Scientist: The target is a PadR family transcriptional regulator from Actinomycetes: MDFKLTPAVVRILQAFLTAPQTPRYGMQLMEAAKVSSGSLYPALTRLERAGWIVGADEDIDPRTEGRPARRYYTMTGEGARTARLELAELSEQMRPPAPTPDWAAGTNPQGA

The starting binder is this nanobody, numbered sequentially along its chain: EVQLVESGGGLVQAGGSLRLSCVASGITVSTSTLAWYRQPPGNERDWVATISPDIKLRADSVKGRFTVSRDNAKNTLYLQMNSLEPEDTATYYCWDQANDIWGQGTLVTVSS

Co-folded model of the target and the binder:
Amino acid sequence: MDFKLTPAVVRILQAFLTAPQTPRYGMQLMEAAKVSSGSLYPALTRLERAGWIVGADEDIDPRTEGRPARRYYTMTGEGARTARLELAELSEQMRPPAPTPDWAAGTNPQGA
Amino acid sequence: EVQLVESGGGLVQAGGSLRLSCVASGITVSTSTLAWYRQPPGNERDWVATISPDIKLRADSVKGRFTVSRDNAKNTLYLQMNSLEPEDTATYYCWDQANDIWGQGTLVTVSS
């Protein structure tokens, strides 16, 4: 894996994994992942180079639609599988250790 | 049973045009997300274009030359290929995203 799972990348992957087959464009991803454009587009470049997502321009006539074509991104099948595995591994690494007895006040038996 | 049957491939000179068809059964094209992929000889399958109820997308390599469309009455997906180049030589497949079903493919050969 040629890139790091930074907090921004993690949030972007989670947004994709909500519906991996659904194409998303930049503003949708920024809103869903709560990231800025400055964080989003470098991450998209890395994910695309790694083959986890594919980017494509919308095929529209801008005059008919009243806007420019958007660039959409979709997870590849391999990207979705790999992302789930990597995020699951990260989630386990992030699990806090069990609390130590007495320090966490874990035994306060008020009726039990 | 979901089936996709491609047709319309053949031999064409560079600069020429072809229209590929993908007749679907077991799904409704108007509500499906469908895609065209191509496999050049000796290479992996590459994504070409996607159509869904709300979105048309195409790969950067075919932008301005290929157009995806559908005929809902005939339950058929099309790929209009213009300004063909030798690099477009490949077997072209249609793909149903929801069921992960492929057609048998249709060969396009572009001679220089």

Colleague: All structures here are computed, and the binding effects are predicted from them rather than measured.

Scientist: The first step is I55→A with L57→M, in the binder's CDR2. What is the verdict: tighter, looser or the same binding?

Colleague: Looser, by prediction. Binder I55 and L57 both rest against target Y72, and L57 also meets target P23. Alanine removes much of one hydrophobic side chain and methionine makes the other more flexible, which may loosen the fit against those rings. The variant has no reliable placement, and the starting design remains the running best.

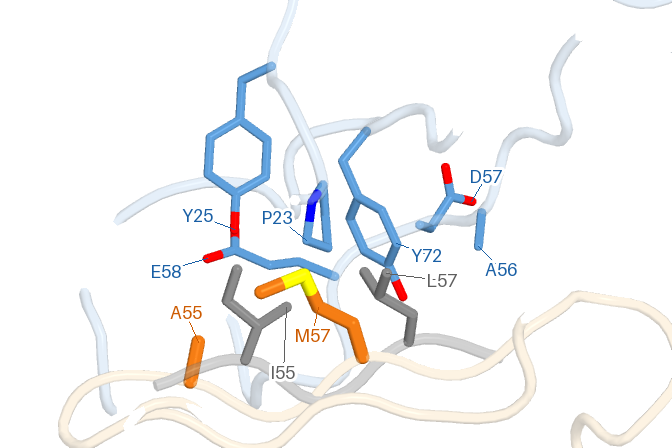
I55→A and L57→M near target P23 and Y72, with old side chains gray, new ones orange and target residues blue. Only one of the repeated predictions is pictured each time, with dashes for its possible hydrogen bonds; the text goes by what most predictions agree on, which may be fewer bonds.

Scientist: Suppose I55→T and K56→R are introduced into CDR2. What happens to binding?

Colleague: It is predicted to improve. Binder T55 trades the isoleucine's contact with target Y72 for packing and a hydrogen bond with target E58, whose carboxylate suits a hydroxyl partner. Binder R56 keeps the lysine's backbone-to-backbone hydrogen bond with target D59. Elsewhere, binder D46 gains a hydrogen bond to the backbone of target G77, while binder W47 and L57 pick up target T74 and E58, respectively. Neither mutation can be credited alone, and both carry forward.

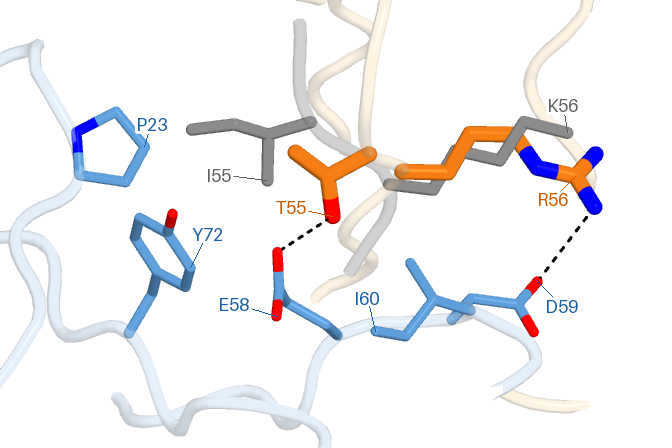
I55→T and K56→R with target E58, D59 and Y72.

Scientist: Is binding impaired by T55→V with L57→P?

Colleague: Yes, severely, in the prediction. Valine has threonine's shape but no hydroxyl to offer target E58. Proline constrains the backbone and lacks the reach of binder L57, which spans target P23, E58 and Y72. Either loss could explain why no convincing complex emerges. Both mutations are dropped.

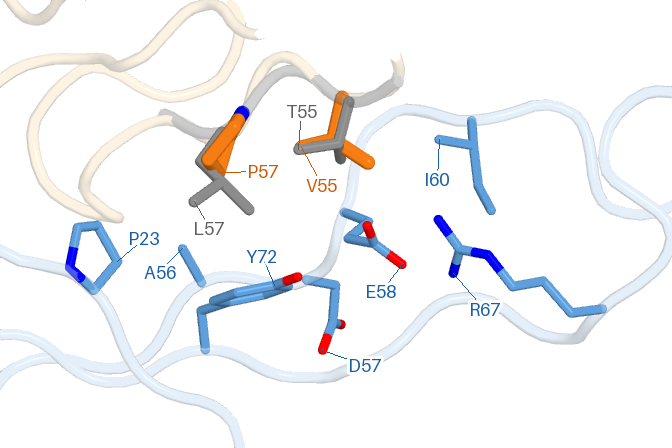
T55→V and L57→P overlaid on the earlier pose, near target P23, E58 and Y72.

Scientist: How do R58→I in CDR2 and W95→D in CDR3 affect recognition of the target?

Colleague: Predicted recognition suffers. Binder R58 forms a salt bridge with target D59, and binder W95 lies against target Q21. Isoleucine cannot pair with a charge, and aspartate has none of tryptophan's broad ring surface. Both contacts are plausibly lost, though the new arrangement is uncertain. The running best stands.

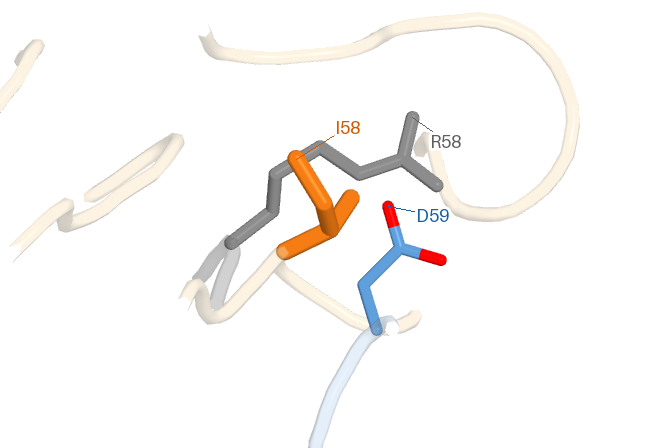
R58→I beside target D59.

Scientist: Does a variant with T50→G in CDR2 and Q97→L in CDR3 retain, exceed or fall short of the running best's binding?

Colleague: It is predicted to fall far short, and is set aside. Binder T50 only grazes target P23, while binder Q97 leans on target T22. Glycine might make CDR2 too flexible, but with no dependable placement for the variant, these modest contacts don't explain so large a drop.

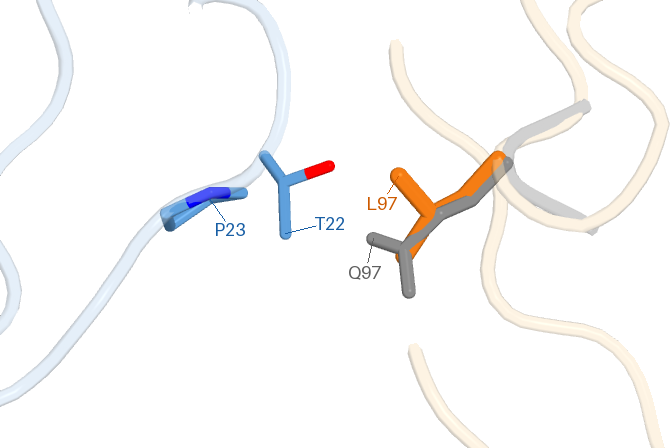
Q97→L overlaid on the earlier pose, with target T22 and P23.

Scientist: If T50→D and R56→Q are made, would you call the result a stronger or weaker binder?

Colleague: Much weaker, as modelled, so neither is kept. Aspartate would bring a charge close to the nonpolar ring of target P23. Glutamine could still make the backbone hydrogen bond to target D59, but removes a positive charge near that acidic residue. These are inferences, since the new contacts can't be established.

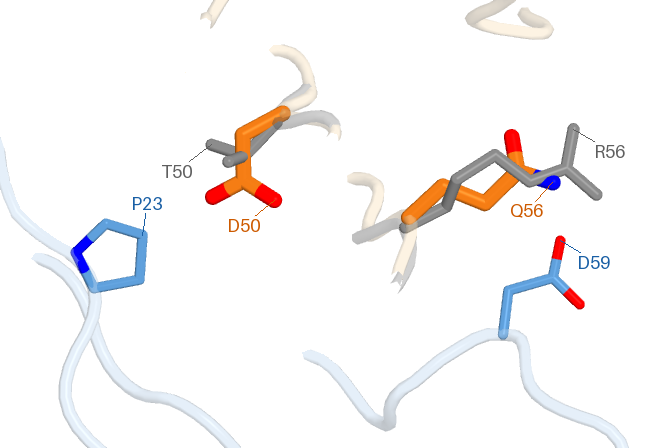
T50→D and R56→Q overlaid on the earlier pose, near target P23 and D59.

Scientist: Give me a verdict on T55→N with R58→N: tighter, looser or the same?

Colleague: Far looser, the prediction says. Binder T55 and R58 engage neighbouring target acids, E58 and D59. Asparagine can donate hydrogen bonds, but its geometry differs from threonine's and it lacks arginine's charge and length. Polarity alone may not be enough here. No clear binding mode appears, and the running best is unchanged.

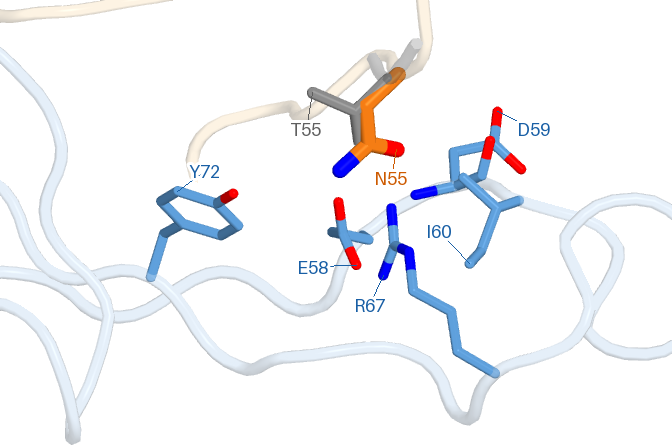
T55→N overlaid on the earlier pose, with target E58, D59 and Y72.

Scientist: Suppose the next step brings T50→I and D54→P into CDR2. What becomes of binding?

Colleague: It is expected to weaken greatly. Binder D54 only brushes target I60, E65 and R67, much as binder T50 brushes target P23, so lost contacts say little. Proline might distort the loop, or the threonine hydroxyl might matter to its shape. The variant can't be placed reliably and isn't retained.

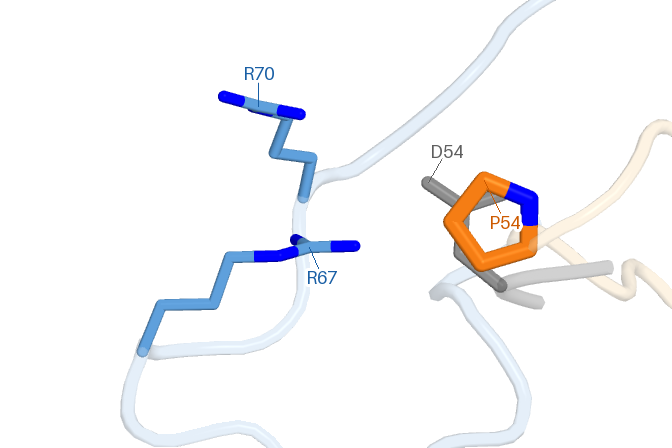
D54→P near target R67 and R70.

Scientist: Is binding impaired when T50→I is paired with R56→Y instead?

Colleague: Yes, predicted binding is badly impaired, and this pair is discarded too. Binder R56 bonds to target D59 through its backbone, which tyrosine could do in principle, but a neutral ring may suit those acidic surroundings poorly. T50→I, beside target P23, is also suspect because it recurs from the previous step. There is no trustworthy complex to help decide.

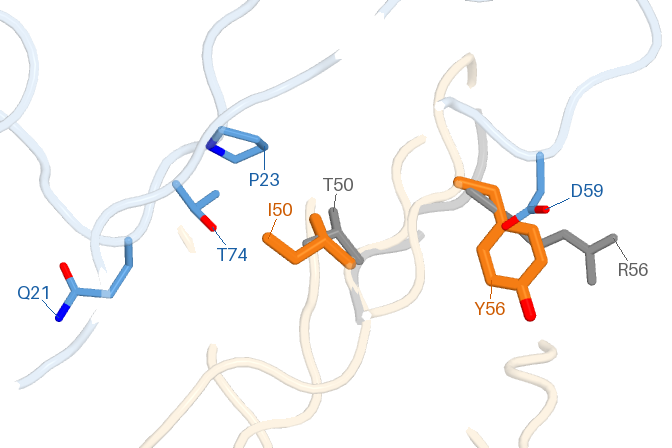
T50→I and R56→Y with target P23 and D59.

Scientist: With T55→Q and Q97→A, does binding match, exceed or fall short of the running best?

Colleague: It falls well short in the computation. Glutamine may be too long to reproduce the fit of binder T55 against target E58, and alanine removes most of the side chain that meets target T22. How the variant would sit is unresolved, and neither mutation goes forward.

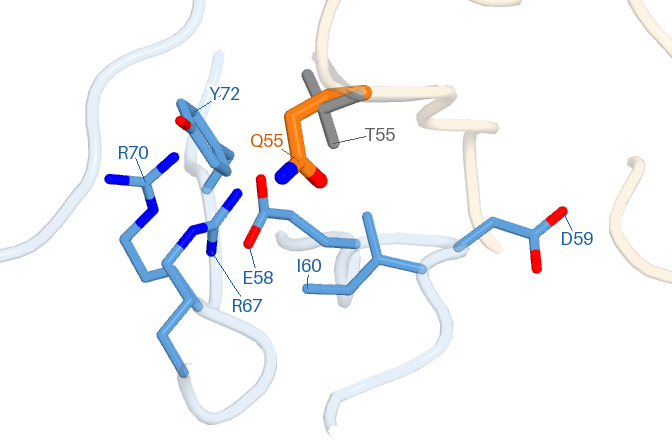
T55→Q overlaid on the earlier pose, near target E58, I60 and Y72.

Scientist: Would R56→K with L57→W make a stronger or weaker binder?

Colleague: A far weaker one, by prediction. Lysine already made the backbone bond to target D59 in the starting design, so suspicion leans toward tryptophan, although this step doesn't isolate it. Its double ring may not fit where leucine sits among target P23, E58 and Y72. No credible placement results, and the running best stays.

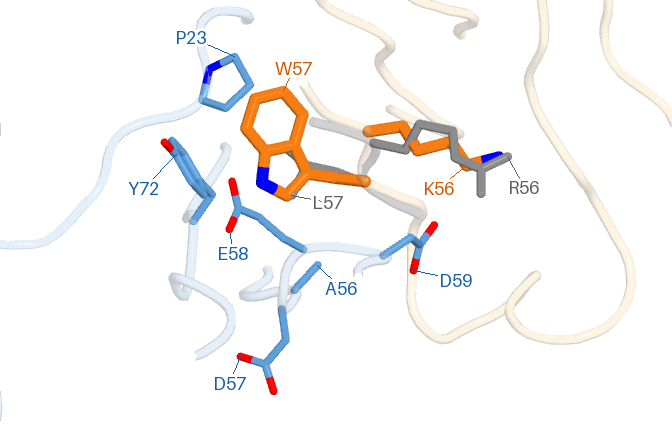
R56→K and L57→W with target P23, E58, D59 and Y72.

Scientist: What is the verdict on L57→Y with R58→S: tighter, looser or the same?

Colleague: Much looser, as computed. Tyrosine puts a rigid ring where binder L57 meets target P23, E58 and Y72, while serine cannot replace the salt bridge from binder R58 to target D59. Crowding and lost attraction could both contribute, though the variant's contacts are uncertain. Both mutations are left behind.

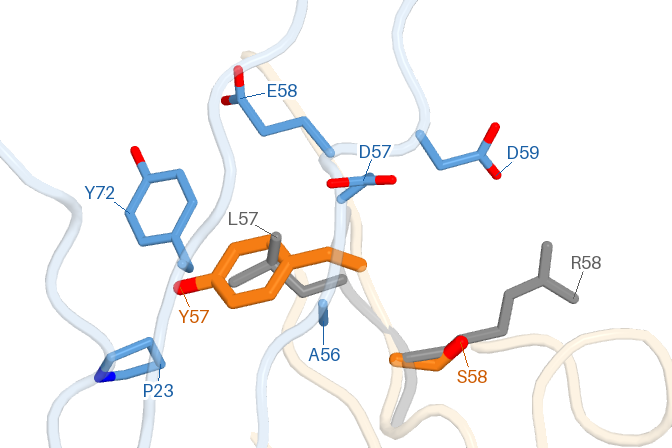
L57→Y and R58→S overlaid on the earlier pose, near target P23, D59 and Y72.

Scientist: Suppose the binder receives D54→S and R58→Y. What happens then?

Colleague: Binding is expected to weaken sharply. Binder D54 makes only glancing contact with the target, whereas replacing binder R58 again removes the charged partner of target D59. That seems the likelier cause, but the mutations are paired and the variant has no settled orientation. The running best holds.

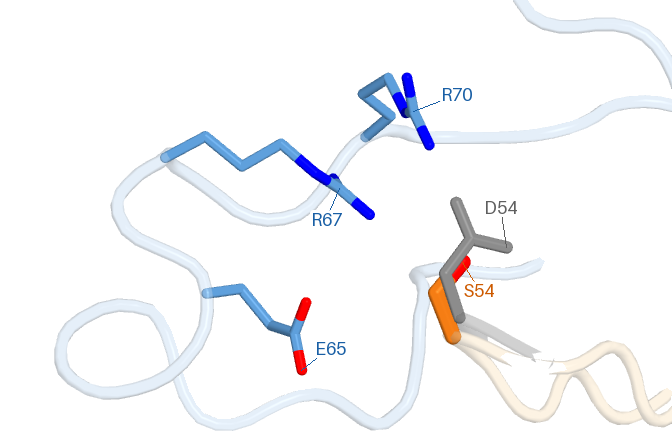
D54→S overlaid on the earlier pose, with target E65, R67 and R70.

Scientist: Is binding impaired by W95→Y and Q97→K, both in CDR3?

Colleague: Yes, the prediction has it impaired. Binder W95 and Q97 lie against target Q21 and T22, respectively. Tyrosine offers a smaller aromatic face, and lysine adds a charge beside neutral residues. Either might fit less well, but the new contacts are unclear. Neither is adopted.

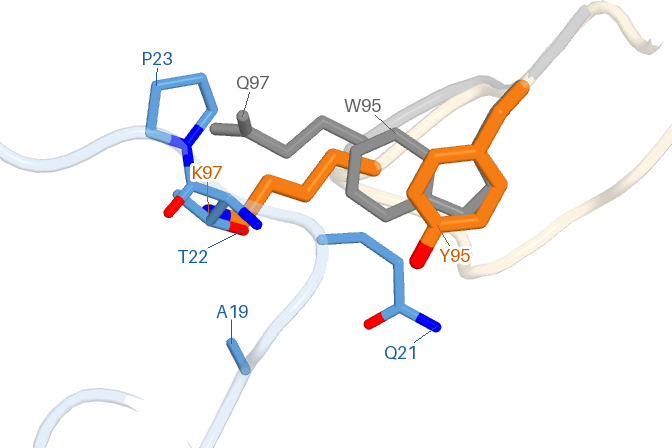
W95→Y and Q97→K overlaid on the earlier pose, near target Q21 and T22.

Scientist: I wonder what A59→V in CDR2 and Q97→T in CDR3 do to recognition.

Colleague: Predicted recognition improves greatly. Binder A59 has no consistent target contact, but valine reaches target V54, pairing two hydrophobic side chains. Binder W47 also gains target P23. Meanwhile, binder T97 gives up the contact with target T22, binder W102 leaves target Q21, binder D46 loses its bond to target G77, and binder D60 comes near the like-charged target D57. The added nonpolar packing may outweigh those costs, although the gain belongs to the pair. Both mutations join the running best.

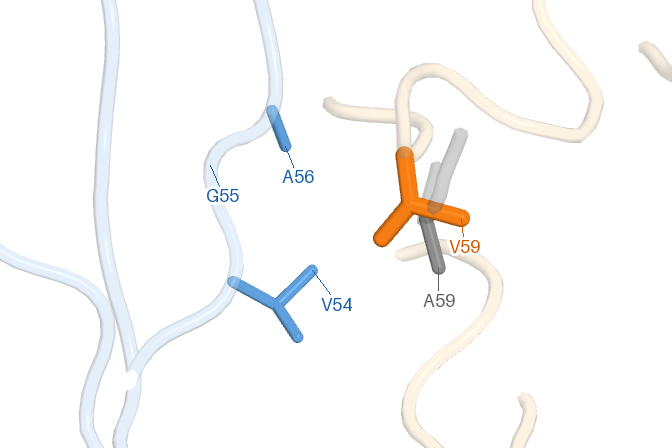
A59→V with target V54, G55 and A56.

Scientist: Does adding T50→F and L57→F retain, exceed or fall short of that binding?

Colleague: The modelled binding falls far short. Binder T50 skims target P23, and binder L57 fits against that same proline plus target E58 and Y72. Two phenyl rings may overcrowd this patch, though no firm placement shows it. Neither is kept.

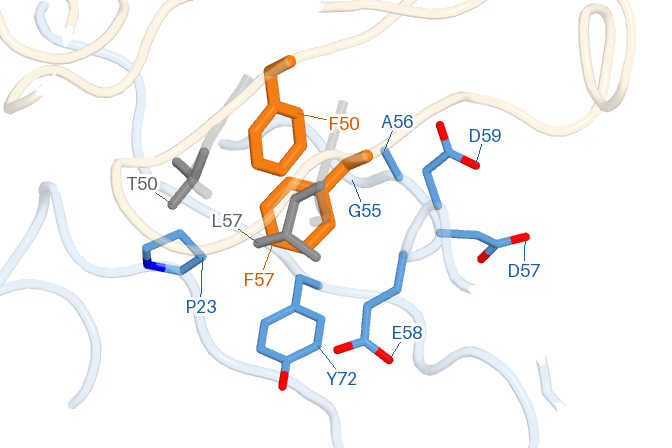
T50→F and L57→F near target P23, E58 and Y72.

Scientist: Which design comes out best overall?

Colleague: The one carrying I55→T, K56→R, A59→V and Q97→T: EVQLVESGGGLVQAGGSLRLSCVASGITVSTSTLAWYRQPPGNERDWVATISPDTRLRVDSVKGRFTVSRDNAKNTLYLQMNSLEPEDTATYYCWDTANDIWGQGTLVTVSS

It is predicted to bind far better than the start, with moderate confidence in its interface.

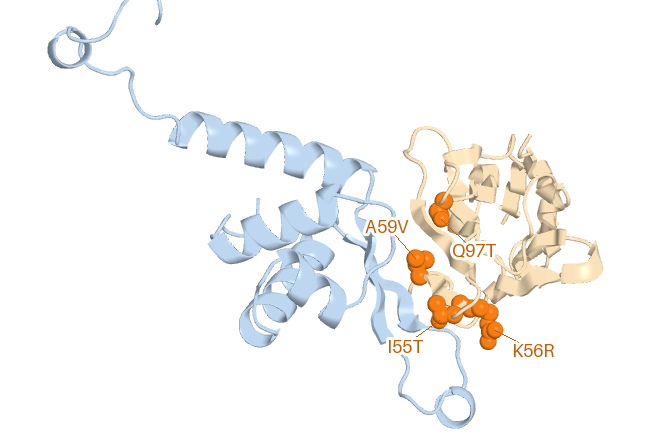
The final complex, with the target pale blue, the binder pale orange and side chains that differ from the start as orange spheres.

Scientist: So what does this target want from a binder?

Colleague: The predictions favor a CDR2 that complements the target's acidic stretch: a small hydroxyl side chain at binder 55 for target E58, and both a backbone hydrogen bond from binder R56 and a salt bridge from binder R58 for target D59. They also favor hydrophobic packing, with binder L57 on target P23 and Y72, binder V59 on target V54, and the binder's framework W47 across target P23, V54, A56 and T74.

Around these, binder E44, D60 and K63 form salt bridges with target R81, R71 and D57, respectively, although binder D60 also sits near the target acids E48 and D57. These framework positions are never varied. In CDR3, binder W95 covers target Q21, while position 97 appears not to need a contact.

The predictions disfavor variants with aromatic rings or proline at binder 57, uncharged residues at 56 or 58, or replacements for T50 or D54, despite those two residues' faint contacts. Because every mutation comes paired with another, each of these preferences remains an inference.